Residue replacements in a nanobody designed against a DUF5667 protein

The target was a DUF5667 domain-containing protein from the Parcubacteria group, or possibly one domain of it: MGEEIPNEERMIEQSEVIELLRTRGIDDPEVKEFVLKWTTQQETLATEAGTARASITFNISRSELYLAVGDKDGALQALEDARVQAHQEGEIELYNQIMIKMDEVEEK

The starting nanobody, numbered sequentially along its chain, was: QVQLQESGGGSVQAGGSLKLSCAASGRTFSELVMGWFRQAPGQDREFVATISLLGFTSYADSVKGRFTISRDNAKNTGYLQMNSLKPEDTAVYYCAAGQGFMFRSASFYDYWGQGTQVTVSS

Predicted structure:
């Protein structure tokens, strides 16, 4: 009984999505599809891992997409969510990295 | 393609609570990012909250800790629980839906409801 094997999609790198957002904009249908695909992959990875670290890392990644579309406030909110969770979970290295990133975003 | 209908608006005293609902029809709600926006008289429409397909959320600073966005995909319905309401929360609240990333700008959402009035008195 022959069924088509689902075509497995490669993992989209965040840098690819950010470059497309910056150069072609969100209204481009190809960019929209890349953003949808990347978002689905990242949310699925965070959910399947089921750890605080995965959720914190996803929120850091969300902040970069917000920055790519000029949403500084959205980026800071995502980083703040990540920072609060990192503090609550005792993720000290992530906490420090997030603080540095927030300072960088605020200086722009 | 998608119709959104808000409900649950009304008048409440400061410190009170309201729960807004957004019923979706015409397309599977579980495939959509959902958001709430609001517009007060004389002000620009502002972002309130958004929720992804898998339940990740983002909130405006002005409502974080007081408002909770949620969704029930089986009922094709989104919700906004509003607690500790303040007079500055008075606005028409709009439900919005879109595909992909949970952007916080109204321009990224494709589908909109008609709005429901929330009035918070001192």
């Amino acid at each position: 009984m022959g069924e088509e094997i689902p075509n497995e999609e490669r993992m989209i790198e965040q840098s690819e999505v950010i470059e497309l957002l910056r150069t072609r904009g969100i209204d481009d249908p190809e960019v929209k599809e890349f953003v949808l695909k990347w978002t689905t992959q990242q949310e699925t990875l965070a959910t399947e891992a089921g750890t605080a670290r995965a959720s914190i890392t996803f929120n850091i990644s969300r902040s970069e997409l917000y920055l790519a579309v000029g949403d500084k406030d959205g980026a800071l909110q995502a980083l703040e969510d990540a920072r609060v969770q990192a503090h609550q979970e005792g993720e000290i290295e992530l906490y420090n990295q997030i603080m540095i990133k927030m300072d960088e975003v605020e200086e722009k | 393609q998608v119709q959104l209908q808000e409900s649950g608006g009304g008048s409440v005293q400061a410190g009170g609570s309201l729960k807004l609902s957004c019923a979706a029809s015409g397309r599977t709600f579980s495939e959509l990012v959902m958001g709430w926006f609001r517009q007060a008289p004389g002000q620009d429409r502002e972002f309130v909250a958004t929720i992804s397909l898998l339940g990740f959320t983002s909130y405006a600073d002005s409502v974080k800790g007081r408002f909770t966005i949620s969704r029930d995909n089986a009922k094709n319905t989104g919700y906004l629980q509003m607690n500790s309401l303040k007079p500055e929360d008075t606005a028409v609240y709009y439900c919005a839906a879109g595909q992909g990333f949970m952007f916080r700008s109204a321009s990224f959402y494709d589908y909109w409801g008609q709005g429901t009035q929330v009035t918070v008195s001192s």

All structures and effects on binding described here came from computer prediction, not from laboratory measurement.

In round 1, the replacement S52L in CDR2 was predicted to make binding much worse than in the starting design, the initial baseline. The binder's Ser52 had formed a hydrogen bond with Glu43 on a target helix, whereas the leucine variant could not be placed reliably on the target. Leucine is larger and has no hydroxyl, so either crowding or the lost bond might have been responsible.

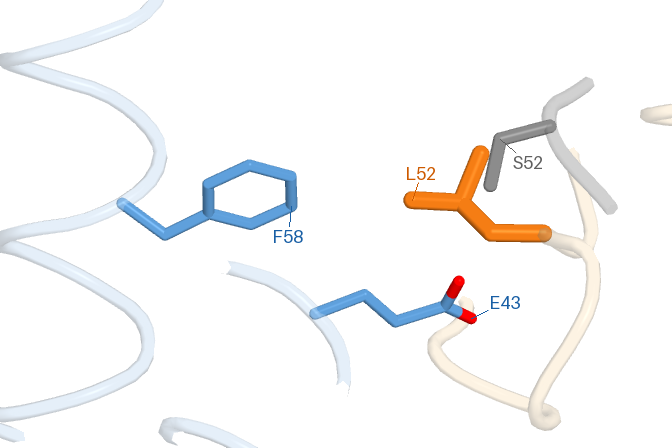
S52L is shown with target Glu43 and Phe58, with the old side chain gray, the new one orange and target residues blue. The close-ups each come from a single predicted structure, whose polar contacts are dashed; the discussion ignores those that don't recur across predictions.

Round 2 made F108Y in CDR3, which was predicted to bind better and became the baseline. The binder's Phe108 had rested against target Ile26, in a loop, and Val69, in a helix. Tyrosine kept only the Ile26 contact. Its hydroxyl may have suited a partly exposed position, but the contacts did not explain the gain.

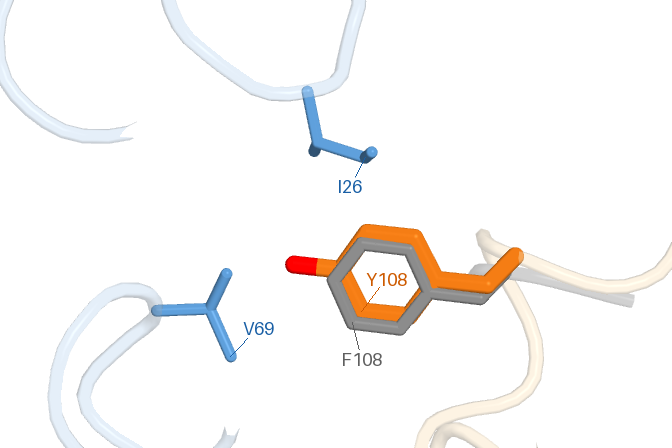
F108Y is shown with target Ile26 and Val69.

F103K, the CDR3 replacement of round 3, was predicted to be severely damaging. The binder's Phe103 had sat among the target's Ile26, Val35 and Val69, and with lysine no dependable complex emerged. Burying a charge among such hydrophobic side chains is costly, which probably explained the result.

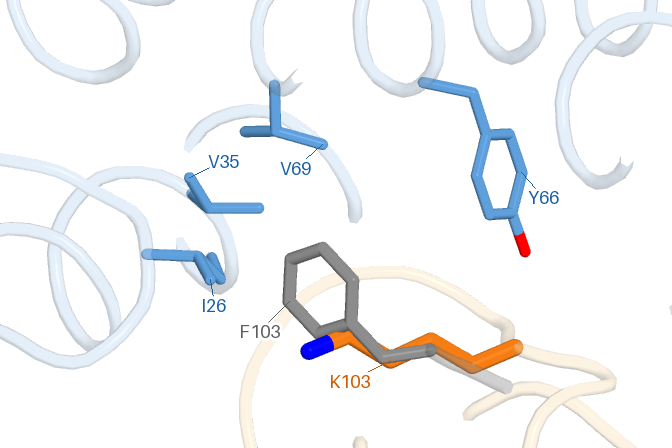
F103K is shown with target Ile26, Val35, Tyr66 and Val69.

Round 4 tested S52F, and the variant was predicted to bind far worse. Phenylalanine could not reproduce the serine's hydrogen bond to target Glu43, and the binding arrangement became uncertain. As with leucine, a bulky nonpolar group seemed a poor fit beside this acidic residue.

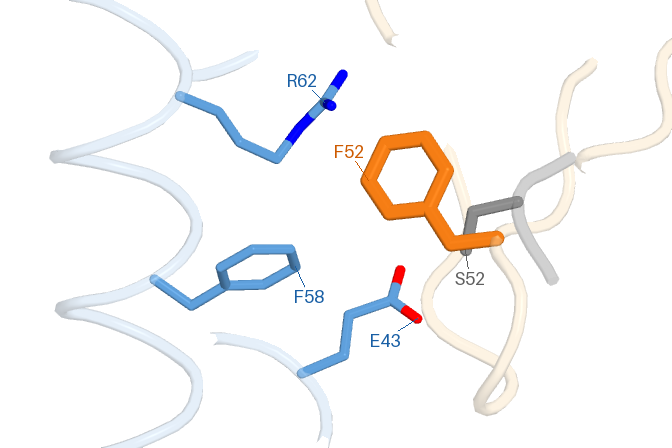
S52F is shown with target Glu43, Phe58 and Arg62.

In round 5, M34V in CDR1 was predicted to be tolerated, with no real change. Neither methionine nor valine touched the target consistently, and the baseline kept Met34.

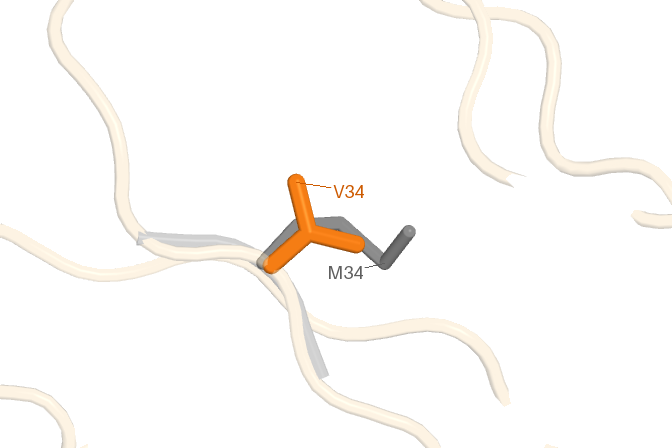
M34V is shown, with no target residue near enough to draw.

M102P in CDR3 followed in round 6 and was predicted to be advantageous, so it entered the baseline. The binder's Met102 had lain against target Arg62 and formed a backbone hydrogen bond with Tyr66. Proline kept that bond, while the binder's Phe56 took up contact with Arg62 and its Phe103 reached target Leu21 and Leu65. Proline restricts the backbone and may have held the loop in a shape that seated Phe103 more fully. Binder residues 52, 54 and 56 lost interactions with target Glu43, so the Ser52 hydrogen bond appeared dispensable, and bulk became the likelier problem at that position.

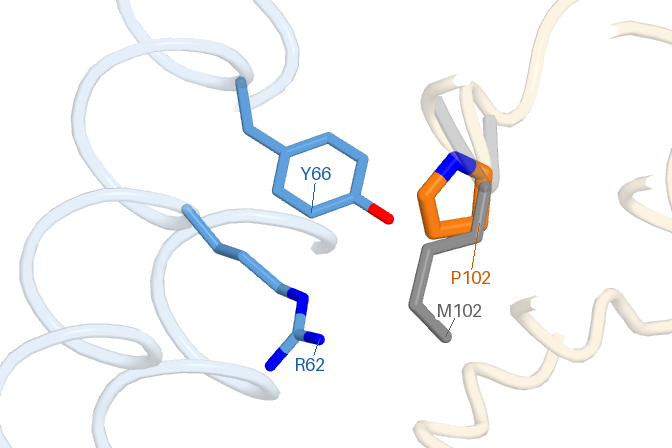
M102P is shown with target Arg62 and Tyr66.

Round 7 combined L54V and F56V in CDR2 with F103W in CDR3, and the set was predicted to bind much worse. Val54 still touched target Glu43. Val56 kept target Arg62 and met Phe58, but lost Tyr66 and Ala78. Trp103 occupied much the same hydrophobic patch as phenylalanine, without target Val35. The binder's Ser52 regained its bond, but its Gln99, Arg104 and Tyr108 all lost interactions. The smaller residue at 56 or the larger ring at 103 could have disturbed the fit, though their effects could not be separated.

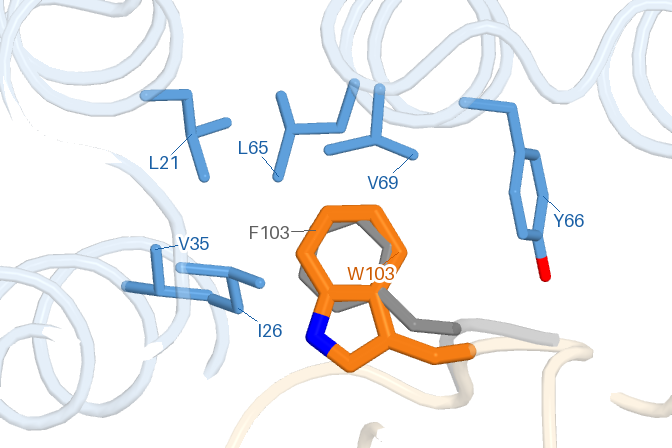
F103W is shown with target Leu21, Ile26, Val35, Leu65, Tyr66 and Val69.

Round 8 introduced L54F in CDR2 with F101Y and S107D in CDR3, a combination predicted to be highly damaging. In the baseline, Leu54 had touched target Glu43, Phe101 had nestled against target Val35, Arg62, Leu65 and Tyr66, and Ser107 had made a backbone hydrogen bond with target Lys32. The variant had no trustworthy placement. A hydroxyl added to the enclosed ring at 101 was one plausible cause, but it was not tested alone.

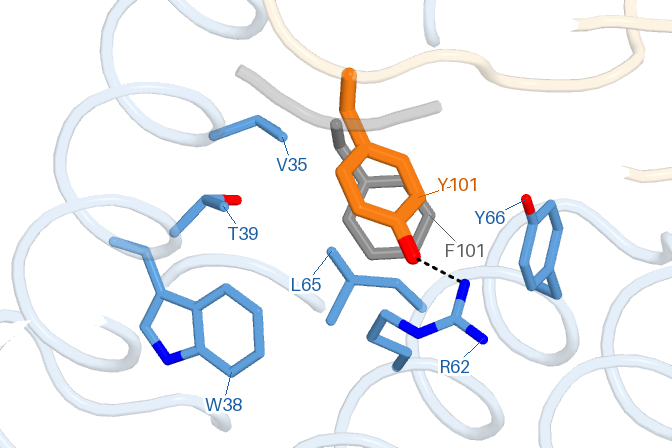
F101Y is shown with target Val35, Trp38, Thr39, Arg62, Leu65 and Tyr66.

With S58H in CDR2, the round 9 variant was predicted to bind far worse. Histidine preserved the serine's hydrogen bond to Gln77 on a target helix. The losses lay in CDR3, where Gln99 left target Leu36, Phe103 left Val35, and Tyr108 lost its backbone bond to Lys32. The bulkier ring may have shifted the whole binder, a reminder that keeping a local bond does not guarantee keeping the overall fit.

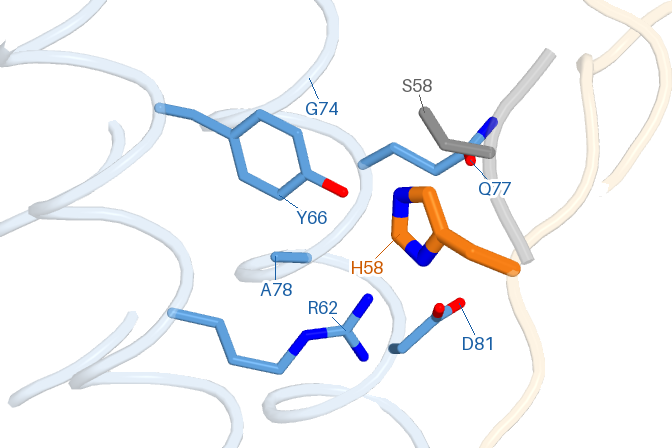
S58H is shown with target Arg62, Tyr66, Gly74, Gln77, Ala78 and Asp81.

Round 10 brought together L54G and S58N in CDR2 and Q99E in CDR3. The variant was predicted to bind better, and all three were carried forward. Gly54 gave up most of the leucine's contact with target Glu43, while Glu99 stayed against target Leu36. Asn58 retained the bond to target Gln77, rested against it, and added hydrogen bonds to Tyr66 and the Gly74 backbone. A compact amide can both donate and accept hydrogen bonds, and may have fitted where histidine did not, although the credit belonged to the set. The gain came despite lost bonds from binder Arg104 to the target's Asp73 backbone and from the Tyr108 backbone to target Lys32.

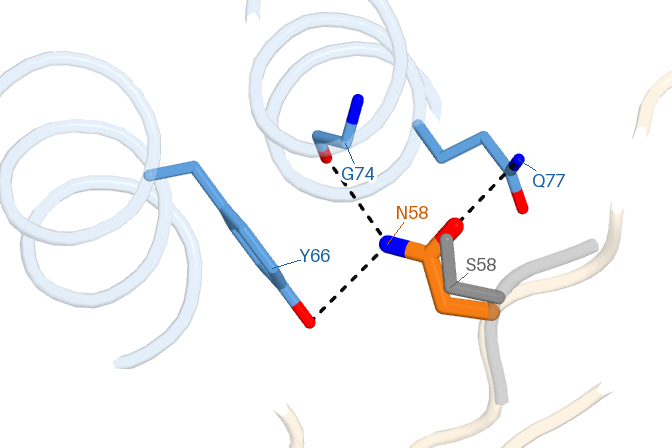
S58N is shown with target Tyr66, Gly74 and Gln77.

For L32Y in CDR1, round 11 predicted essentially unchanged binding. Neither residue made a lasting contact with the target, so the larger ring had no evident partner, and the binder kept Leu32.

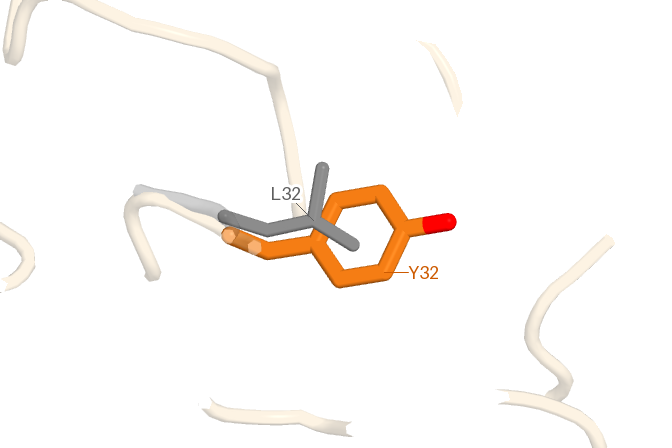
L32Y is shown, with no target residue close enough to appear.

In round 12, G54Q and F56I in CDR2 and S107A in CDR3 were together predicted to be tolerated, without improvement, and none was kept. Gln54 restored contact with target Glu43. Ile56 held target Arg62 but lost Tyr66 and Ala78, and Ala107 could not make the serine's hydrogen bond to target Asp27. Elsewhere, the binder's Tyr108 regained its Lys32 bond and reached Val35, while Asn58 lost its Tyr66 bond and Phe101 left Trp38. Gains and losses may have cancelled.

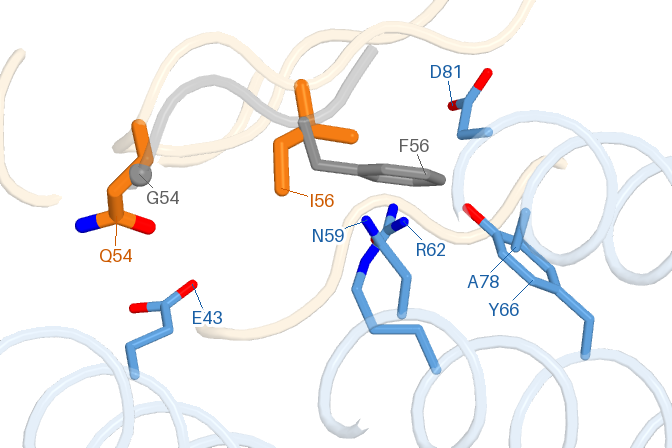
F56I and G54Q are shown with target Glu43, Asn59, Arg62, Tyr66, Ala78 and Asp81.

Round 13 repeated F103K on the current baseline, where it was again predicted to be very damaging. The binder's Phe103 had by now been surrounded by target Leu21, Ile26, Val35, Leu65 and Val69, and lysine once more left no credible complex. The intervening changes had apparently not made this patch any more hospitable to charge.

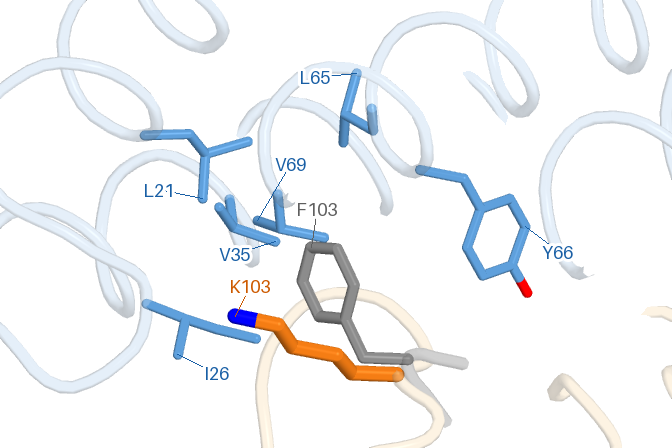
F103K, laid onto the earlier design's pose, is shown with target Leu21, Ile26, Val35, Leu65, Tyr66 and Val69.

F103G, in round 14, was predicted to bind much worse. Glycine abandoned the hydrophobic patch and only grazed target Tyr66. The binder's Phe56 lost target Tyr66 and Ala78, and its Glu99 lost Leu36. New contacts from CDR2 to target Glu43 and Phe58 did not compensate. Since glycine adds no charge, the result suggested that the patch needed to be filled, beyond simply being kept free of charge.

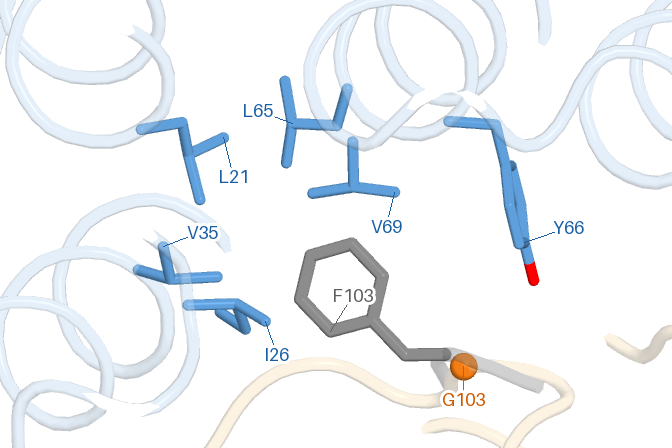
F103G is shown with target Leu21, Ile26, Val35, Leu65, Tyr66 and Val69.

Round 15 returned to M34V, and predicted binding again stayed about the same. This CDR1 position still had no regular partner on the target, and methionine remained.

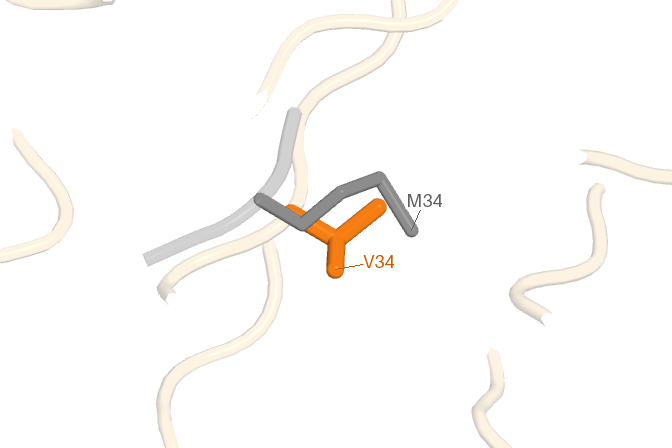
M34V is shown, with no target residue within drawing range.

Round 16 joined Y59F in CDR2 to G100P and P102I in CDR3, and the three were predicted to be severely damaging. The binder's Tyr59 and Pro102 had made backbone hydrogen bonds to target Gln77 and Tyr66, respectively, and Gly100 had brushed target Leu36 and Thr39. The variant's position on the target could not be established. Removing a flexible glycine and relocating the proline could have reshaped the loop carrying Phe101 and Phe103, but no single cause was isolated.

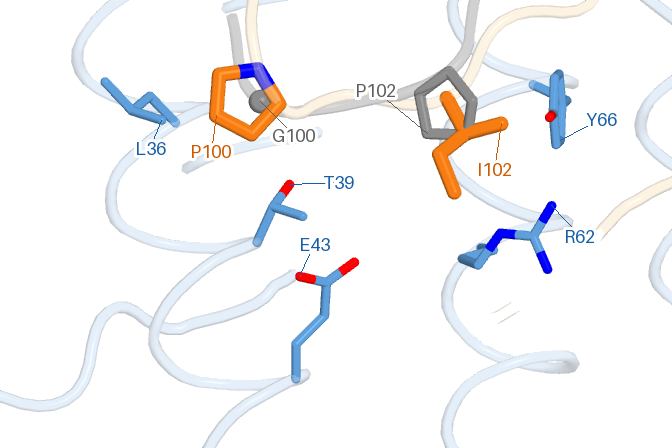
G100P and P102I are shown with target Leu36, Thr39, Glu43, Arg62 and Tyr66.

In round 17, G98V in CDR3 was predicted to be advantageous and joined the baseline. Glycine had made no persistent target contact, and valine only brushed target Lys32, but the binder's Tyr108 recovered its backbone hydrogen bond to that lysine. With so little direct contact, the branched side chain may have acted by steadying the base of the loop.

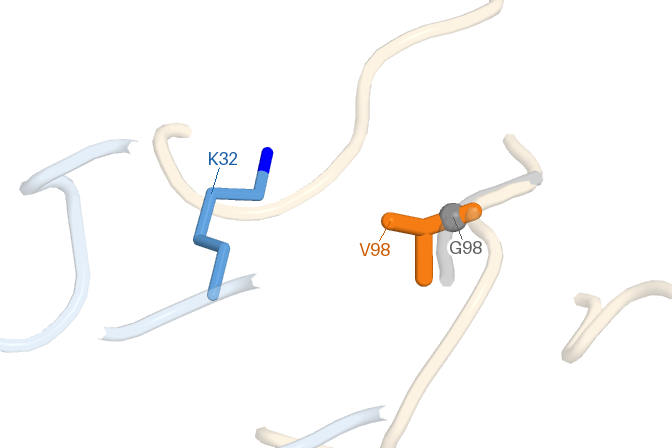
G98V is shown with target Lys32.

Y59W in CDR2, tested in round 18, was predicted to bind about as well as the baseline and was not adopted. The backbone hydrogen bond to target Gln77 survived, as might be expected of a bond that does not use the ring. The binder's framework residue Lys64 lost its contact with Gln77 at no apparent cost.

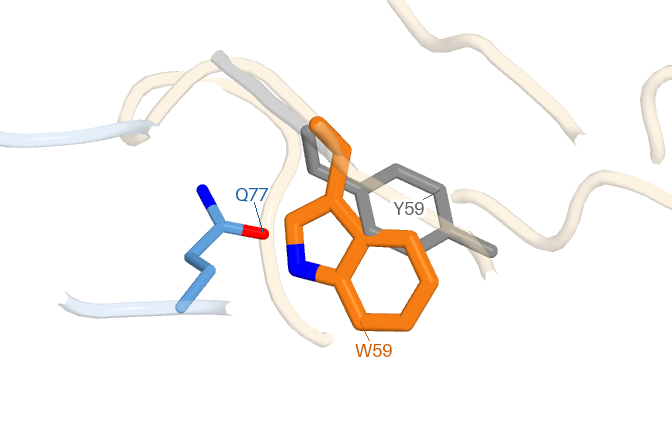
Y59W is shown with target Gln77.

Round 19 tried S107D alone in CDR3, and it was predicted to be tolerated, with no gain, so serine stayed. Aspartate exchanged the hydrogen bond to target Asp27 for a like charge close to that loop residue. Exposure to water may have softened the repulsion. This made S107D less likely to have been the sole cause of the round 8 result, although the baseline had since changed.

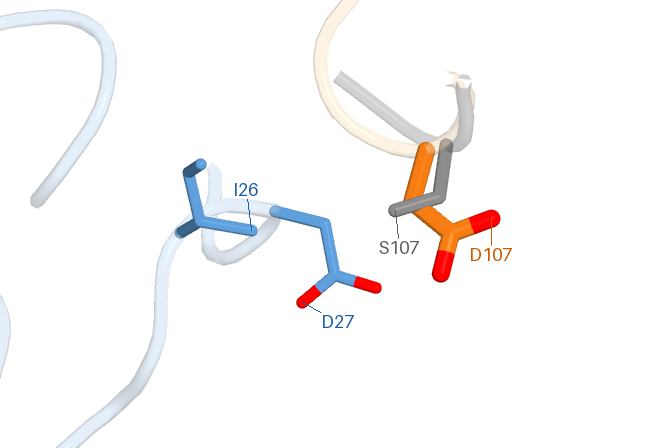
S107D is shown with target Ile26 and Asp27.

The best design was the round 17 baseline, carrying L54G, S58N, G98V, Q99E, M102P and F108Y. It had a confidently modelled interface and was predicted to bind far better than the starting design.

Its sequence was: QVQLQESGGGSVQAGGSLKLSCAASGRTFSELVMGWFRQAPGQDREFVATISLGGFTNYADSVKGRFTISRDNAKNTGYLQMNSLKPEDTAVYYCAAVEGFPFRSASYYDYWGQGTQVTVSS

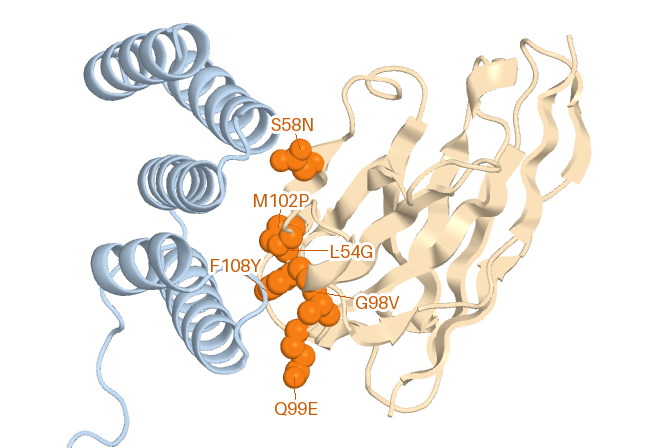
The final complex is shown with the target pale blue, the binder pale orange and the side chains that differ from the start as orange spheres.

Against this target, the predictions favored a hydrophobic core supplied by CDR3. Phenylalanine at binder position 103 filled the patch formed by target Leu21, Ile26, Val35, Leu65, Tyr66 and Val69, with Phe101 alongside against target Trp38, Arg62, Leu65 and Tyr66. Proline at 102 and valine at 98 were favored, probably for shaping the loop, as was tyrosine at 108 beside target Ile26 and Lys32. In CDR2, Phe56 covered target Arg62, Tyr66 and Ala78, though isoleucine was tolerated within a set. A compact polar residue suited position 58, where asparagine, introduced with Gly54 and Glu99, bonded to target Tyr66, Gly74 and Gln77. Salt bridges from binder Arg104 to target Asp71 and from binder Asp110 to target Lys32 completed the modelled interface, but neither position was varied.

The predictions disfavored lysine or glycine at binder position 103, bulky hydrophobic residues at 52 and histidine at 58. They also suggested caution with combined changes across positions 100 to 103, while the single replacements tried at 32, 34, 59 and 107 made little difference.